Mutating a nanobody against an acidic phage protein

The surface this nanobody covers on its target, a phage protein, is a mostly helical patch with an adjoining loop. It is rich in aspartate and glutamate, with aromatic and aliphatic side chains among them.

Target: MTREEMIKIIIKMYNETAEALEKADKEYNNDKKNAKKREVYRYVAAQEAVLNDLCYELEIDDLIDDGLDDEEK

Starting nanobody: QVQLAESGGGLVQPGGSLRLSCSASGGGFGLYSMGWYRQAPGKQRELVASIEAGLSQKTNYADSVKGRFTISRDNVEKRVYLEMNNLKPEDTAVYYCNAVRKKAEYWGQGTQVTVSS

The predicted pose of the binder on its target:
Amino acid sequence: MTREEMIKIIIKMYNETAEALEKADKEYNNDKKNAKKREVYRYVAAQEAVLNDLCYELEIDDLIDDGLDDEEK
Amino acid sequence: QVQLAESGGGLVQPGGSLRLSCSASGGGFGLYSMGWYRQAPGKQRELVASIEAGLSQKTNYADSVKGRFTISRDNVEKRVYLEMNNLKPEDTAVYYCNAVRKKAEYWGQGTQVTVSS
Repeated sequence: MTREEMIKIIIKMYNETAEALEKADKEYNNDKKNAKKREVYRYVAAQEAVLNDLCYELEIDDLIDDGLDDEEK
Repeated sequence: QVQLAESGGGLVQPGGSLRLSCSASGGGFGLYSMGWYRQAPGKQRELVASIEAGLSQKTNYADSVKGRFTISRDNVEKRVYLEMNNLKPEDTAVYYCNAVRKKAEYWGQGTQVTVSS
């Protein structure tokens, strides 16, 4: 497996996790007393936190769309 | 985009302690270098403490606060903290949370810290 193939897998995992987090965040914020939705949010947030560290340490964080105003990407 | 909100400011006596909290919203929190700045009346805004992204979470402190203030971050809860001990009247200022990544920089609204007898 090439470095480029590994990077593509990591970025795909990140983007899928980011989408799941956005959904979990909206559901939790619309029903903040729901313990189950809070648990889902925290679970996905922890997954994103690990993937953020991974991408940062591999110096591929510039390949992530995190909602910055950097349209040139 | 990131939105930042500070809390925990207030009035405290010299020698006292406060803990500031900054909540962030938006994705990619762990990719941001986070910091606390302060601005006293009639002075320029100055860096108080910063904490880098990544596993190292390298910290940097202004000389005037070294040994008294501690910055930390929680990448799951998307929060940054400033633990302020042995506060002095000179620490009186509005404290701002800051997030920096690439060309993007975001600021909170600020929280007032007043150290007075």

All structures here are computed, and every gain or loss in binding is an estimate rather than a measurement. Numbering is sequential along each chain and follows no antibody scheme.

At the start, the nanobody's CDR1 loop lies against target E48, N52, D61 and L68. CDR2 meets target D53, Y56 and E57, and CDR3 reaches target D61, D62, D66 and L68. The framework adds contacts with target R42 and A46. Mutations are always in the binder, and each mutant is built on the parent, the best design so far. They carry forward only when the mutant takes the parent's place.

1. What G30→S + L31→F + A53→M does, basically, is reduce predicted binding sharply. In the parent's CDR1, G30 grazes target N52 and L31 rests on target N52 and D61, while A53 in CDR2 sits against target Y56. The mutant cannot be placed reliably on the target. All three side chains grow, so crowding is plausible, but no single mutation can be blamed.

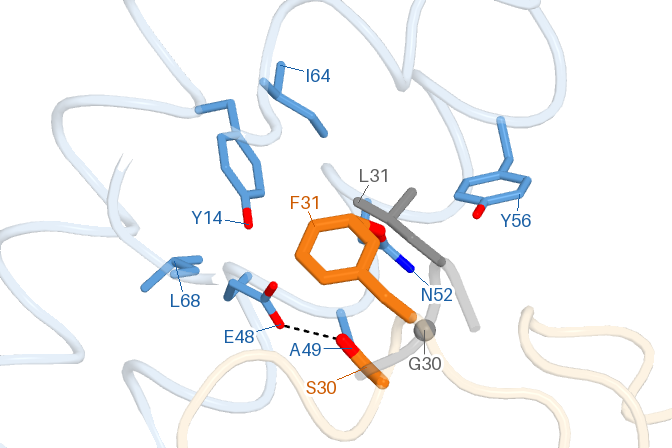
L31→F and G30→S near target N52, Y56 and I64, with old side chains in gray, new ones in orange and target residues in blue. Dashes in these pictures mark polar contacts in a single prediction; a bond that most other predictions lack is treated as absent in the text.

2. Through G54→T + K102→V the binder is modified, and its predicted affinity falls steeply. CDR2's G54 skims target D53, Y56 and E57, where a branched threonine may not fit. Valine removes a positive charge from CDR3 that lay against target D62. With no dependable pose for the mutant, both explanations remain inferences.

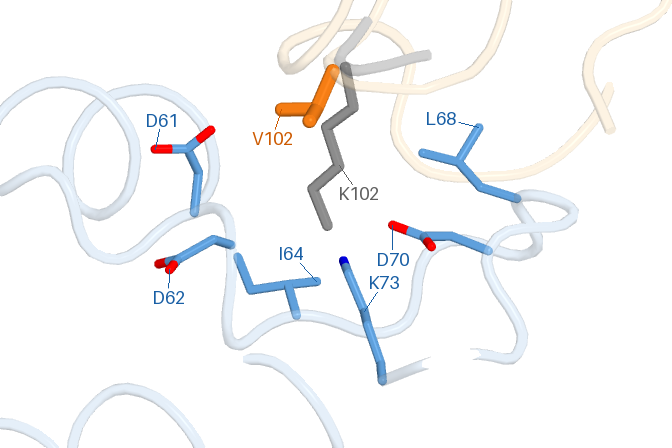
K102→V near target D61 and D62, with the mutant laid onto the parent's pose.

3. Outcome of G28→S + A53→F + K102→D: the modelled complex is greatly destabilized. The parent's G28, in CDR1, makes a backbone hydrogen bond to target E48. The mutant has no convincing pose to show whether that survives. Phenylalanine may crowd target Y56, and aspartate at 102 would put like charges together at target D62.

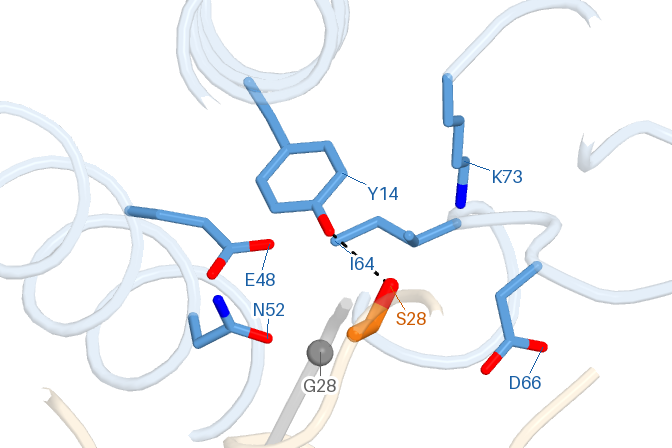
G28→S near target Y14, E48 and N52.

4. Versus the parent, L55→F + Y106→V is predicted to bind worse. In CDR2, phenylalanine keeps leucine's contacts with target D53 and E57, including the backbone hydrogen bond to E57. In CDR3, valine gives up the tyrosine's hold on target L68. That uncompensated loss may explain the decline, although the mutations are not separated.

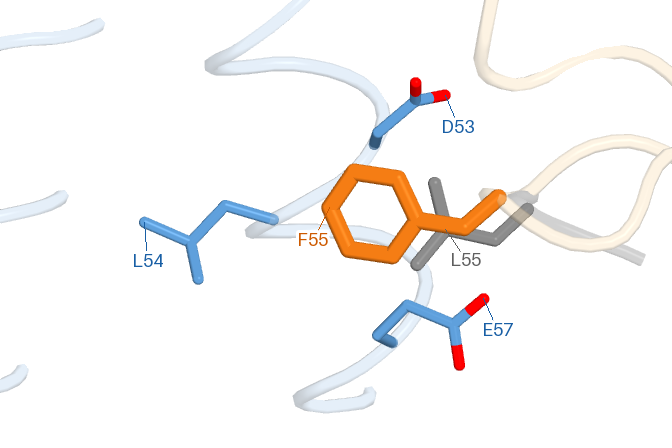
L55→F beside target D53, L54 and E57.

5. What L31→H + R101→K does is cut expected binding severely. The parent's R101, in CDR3, forms a salt bridge with target D66, hydrogen-bonds to the backbone of target D61 and leans on target L68. Lysine keeps the charge but lacks arginine's broad hydrogen-bonding tip, while histidine brings a polar ring to leucine's place by target N52. Either could matter, and no reliable pose emerges to distinguish them.

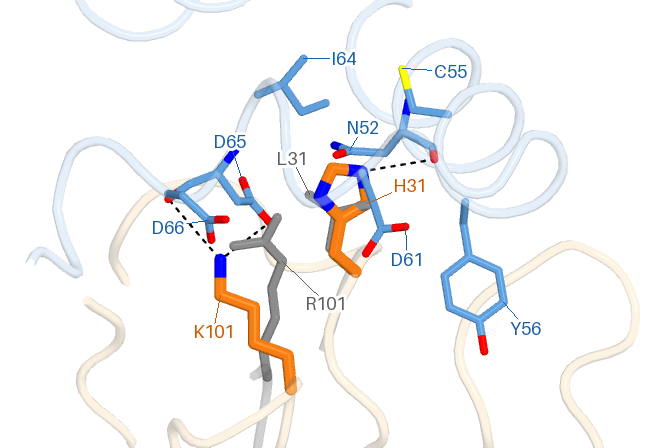
L31→H and R101→K near target N52, D61 and D66.

6. With G30→Y + G54→W, computed affinity drops a long way. Two binder glycines that just brush the target, at N52 and around Y56 respectively, become large aromatics, and the binding pose becomes uncertain. Light contact need not mean spare room: glycine may be what lets a loop bend or approach a helix closely.

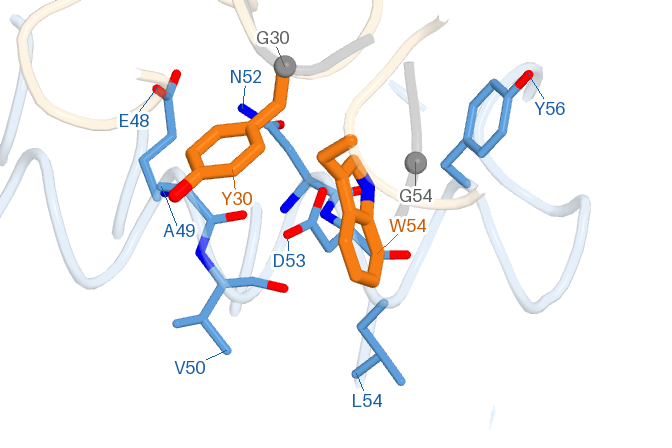
G30→Y and G54→W near target N52, D53 and Y56, with the mutant laid onto the parent's pose.

7. Outcome of G28→K + L31→F + K102→R: the complex is predicted to be less stable. K28 trades the backbone bond to target E48 for contact with target Y14 and I64. F31 spreads across target Y14, N52, C55, Y56, D61 and I64, with a backbone bond to N52. R102 forms a salt bridge with target D62, and framework E77 gains one with target R38. These richer contacts do not explain the decline.

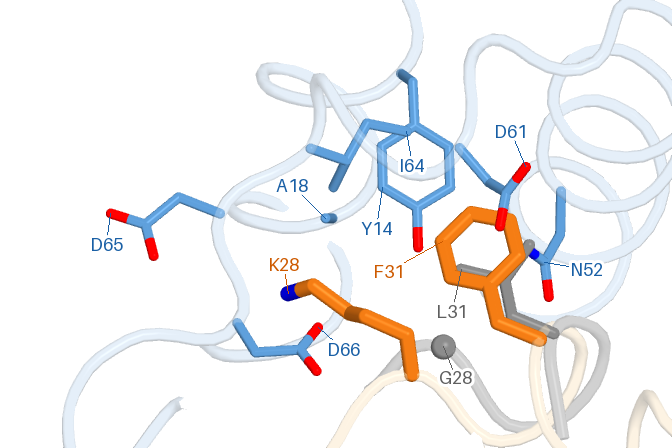
L31→F and G28→K near target Y14, N52, D61 and I64.

8. Against the parent, G54→I + L55→I + S56→Y is expected to bind far worse. These consecutive CDR2 residues all lie by target E57, which L55 holds through a backbone hydrogen bond and S56 only grazes. No trustworthy pose is found. Adjacent isoleucines, branched close to the backbone, may restrict the loop's shape, and tyrosine adds further bulk.

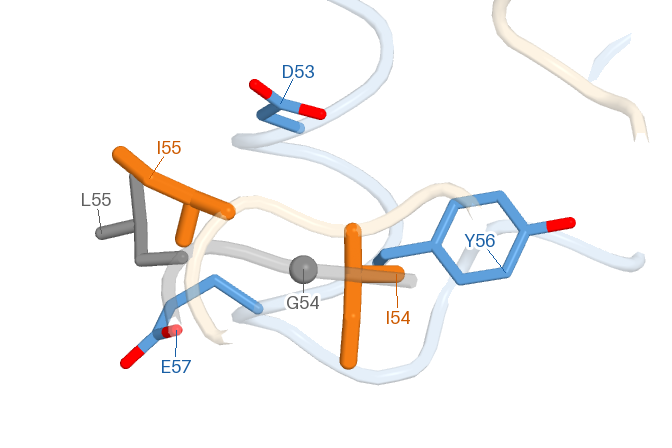
L55→I and G54→I beside target D53, Y56 and E57.

9. What A53→G + L55→F does is lower predicted binding greatly. Without alanine's methyl group, binder position 53 leaves target Y56 and only brushes target D53. F55 loses target E57 and makes a backbone bond to target D53 instead. Because F55 keeps its contacts in mutant 4, the glycine is the likelier cause here, suggesting that the methyl helps seat CDR2.

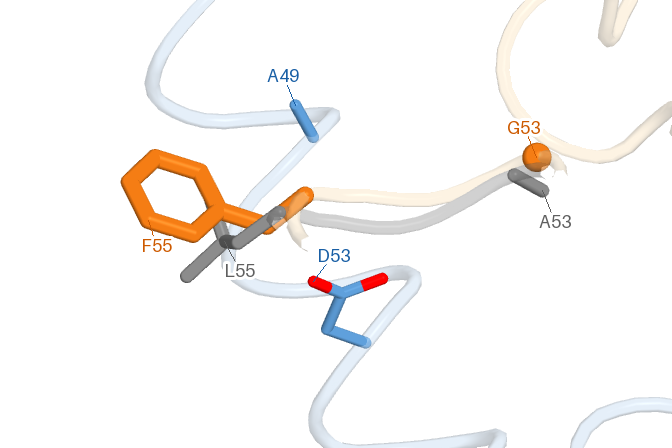
L55→F and A53→G near target A49 and D53, with the parent laid onto the mutant's pose.

10. The binder is modified through L55→E + K102→Q, and its modelled affinity falls. E55 retains the backbone bond to target E57 but brings a negative charge close to target D53. Neutral Q102 no longer holds target D62. Both changes plausibly weaken the electrostatic match to this acidic surface.

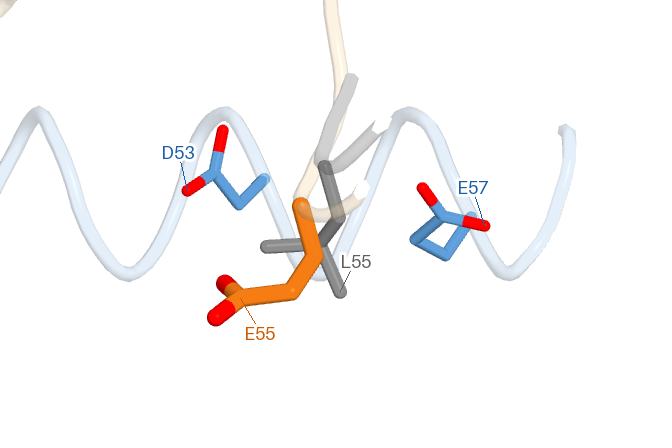
L55→E beside target D53 and E57.

11. Outcome of Y32→D + A53→Y: the computed complex is heavily destabilized. The parent's Y32, in CDR1, lies on target L68. Aspartate would give up that hydrophobic contact and add negative charge near the target's own acids, while tyrosine at 53 may be too large beside target Y56. The mutant has no well-defined pose in which to check either idea.

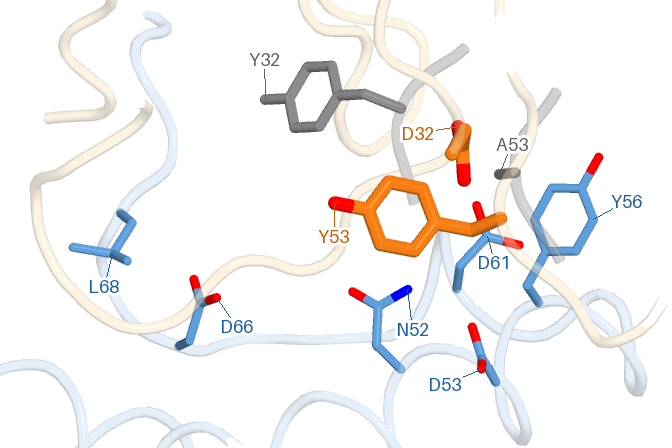
A53→Y and Y32→D near target Y56, D61, D66 and L68.

12. Compared with the parent, A53→L + K102→R is predicted to bind much worse. Its placement on the target is unreliable. Arginine at 102 is compatible with a bound pose in mutant 7, where it pairs with target D62, so suspicion falls on the leucine facing target Y56. Every replacement of binder A53 so far, larger or smaller, accompanies a large predicted loss.

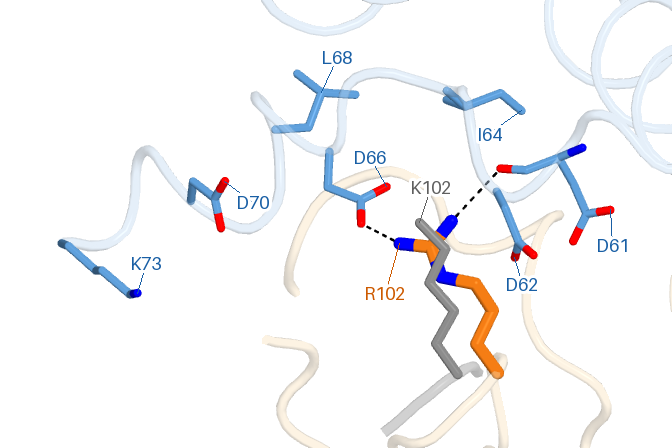
K102→R near target D61, D62 and D66.

13. What G54→L + L55→K does is weaken expected binding drastically. Lysine at 55 looks like a natural partner for target D53 and E57, yet no credible pose results. As with threonine, tryptophan and isoleucine, a side chain at binder position 54 may disrupt CDR2, hiding any benefit from the charge.

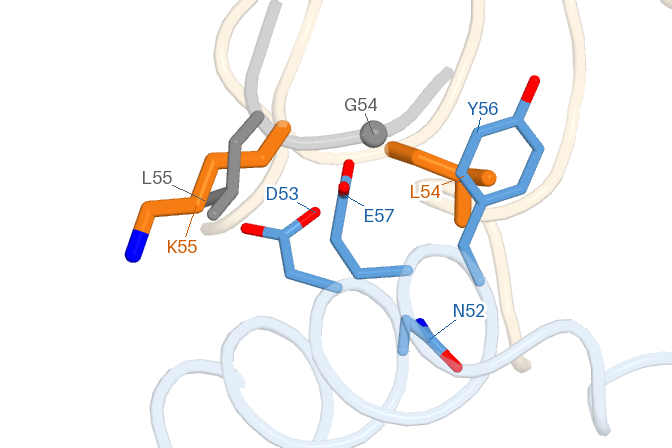
L55→K and G54→L near target D53, Y56 and E57, with the mutant laid onto the parent's pose.

14. Through G26→A + Y32→K + Y106→Q the binder is modified, and its predicted affinity rises. K32 leaves tyrosine's place on target L68, lies along target Y56 and D61, and forms salt bridges with D61 and D62. CDR1 position 26, previously without a steady contact, makes a backbone bond to target D25, while Q106 lets go of target L68.

The pose shifts as well. Binder Q1 reaches target D70, binder E52 hydrogen-bonds to target Y56, and binder L31 exchanges packing on target N52 for a backbone bond. The contacts of binder G28 with target E48 and binder L55 with target D53 disappear. Lysine's charge pairing is an attractive explanation for the gain, but it is not isolated. All three mutations enter the new parent.

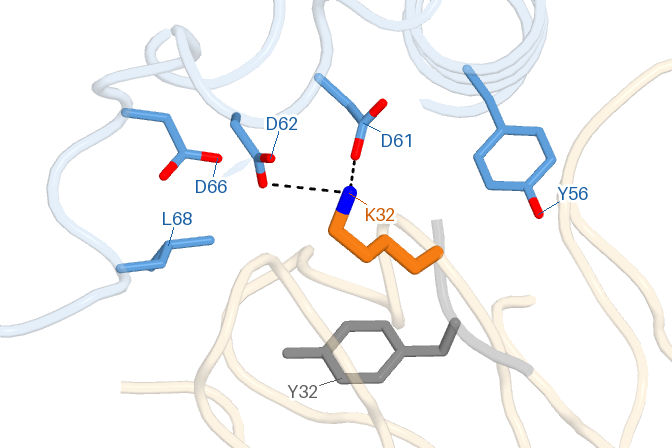
Y32→K among target Y56, D61, D62 and L68.

15. Outcome of A26→L + Q106→K: the modelled complex is stabilized. In place of alanine's backbone bond, L26 lies across target L21, E22 and D25, where it can cover both leucine and the carbon stems of the acids. K106 turns an idle position into a salt bridge with target D70, as binder Q1 loses contact with that residue. Either mutation or both may help, and both carry forward in the new parent.

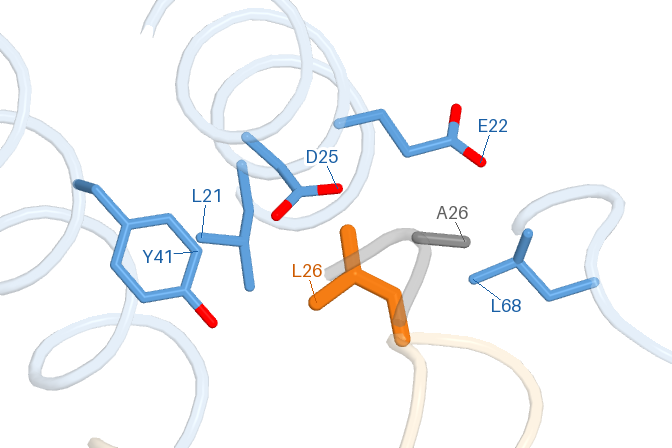
A26→L beside target L21, E22 and D25.

16. Versus this parent, G54→M + R101→M + K103→R is computed to bind far worse. In the parent, G54 makes a backbone bond to target D53, and R101 bridges to target D66 and D69 while resting on target L68. CDR3's K103 has no lasting contact. The mutant's pose is unresolved, but methionine cannot form R101's salt bridges, and at 54 it again replaces a glycine that seems hard to spare.

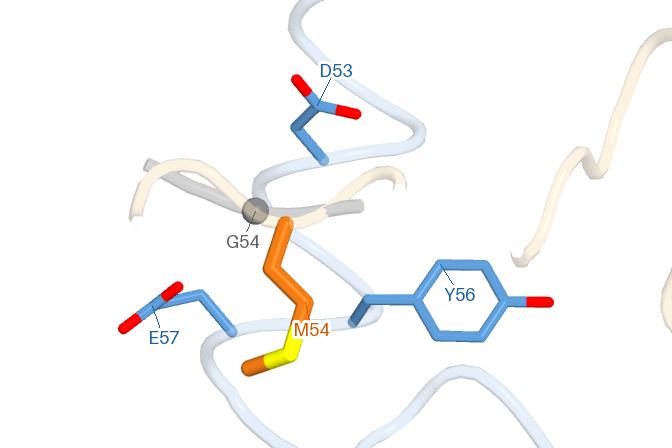
G54→M beside target D53, Y56 and E57.

17. What L31→F + K32→Y does is reduce predicted binding steeply. The restored tyrosine returns to target L68, abandoning lysine's salt bridges to target D61 and D62. F31 touches target Y14, N52, C55, D61 and I64 but loses leucine's backbone bond to N52. The pose shifts, and binder L26 comes away from target L21, E22 and D25. New contacts, from binder G30 to target N52, L55 to target D53 and R101 to target D61, evidently do not compensate. This fits an important role for K32, though F31 also appears only in mutants predicted to be weaker.

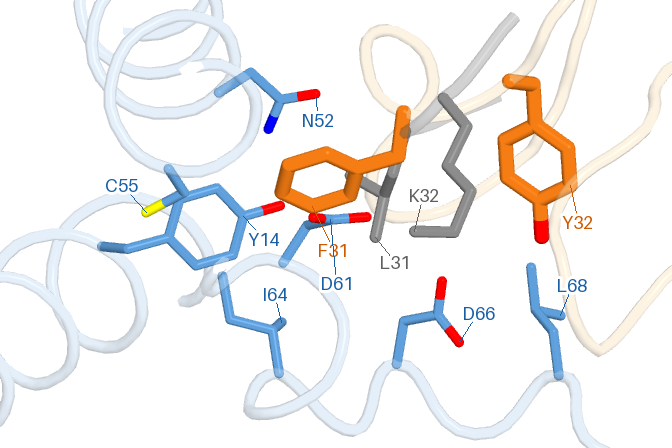
L31→F and K32→Y near target N52, D61, I64 and L68.

The best design overall is mutant 15, which differs from the start by G26→L + Y32→K + Y106→K. It is predicted to bind far better than the starting nanobody, with moderate confidence in the modelled interface.

Final nanobody: QVQLAESGGGLVQPGGSLRLSCSASLGGFGLKSMGWYRQAPGKQRELVASIEAGLSQKTNYADSVKGRFTISRDNVEKRVYLEMNNLKPEDTAVYYCNAVRKKAEKWGQGTQVTVSS

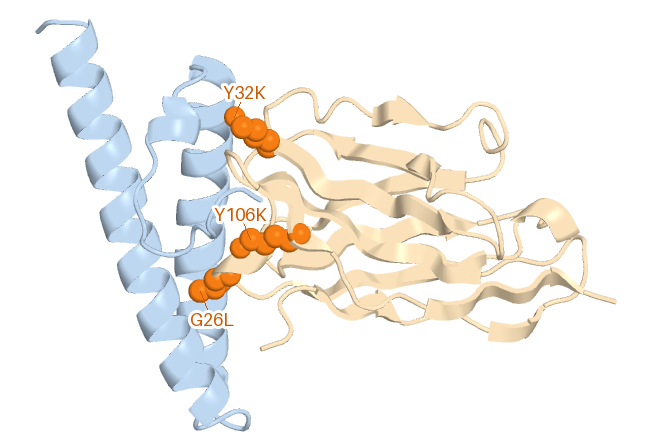
The final complex, with the target pale blue, the binder pale orange and side chains that differ from the start shown as orange spheres.

For this target, the predictions favor long, positively charged side chains aimed at its acidic stretch. Binder K32 pairs with target D61 and D62, R101 with D66 and D69, K102 with D69, and K106 with D70. The framework adds complementary charges, with E77 facing target R38 and R42 and K78 facing target E48, although neither is varied here.

The favored hydrophobic contacts are aliphatic: binder L26 on target L21, L31 on target I64, and framework V76 on target A46. CDR2 appears to need a close fit, with E52 hydrogen-bonding to target Y56, a small A53 against the same ring, and the backbones of G54 and L55 bonding to target D53 and E57.

Since mutations are always tested in combination, the cautions are inferences. The predictions argue against resizing binder A53, adding a side chain at 54, putting a ring at 31, replacing R101, or placing acids at 32, 55 or 102. They favor matched charges and a well-seated CDR2 over extra bulk, even when that bulk touches more of the target.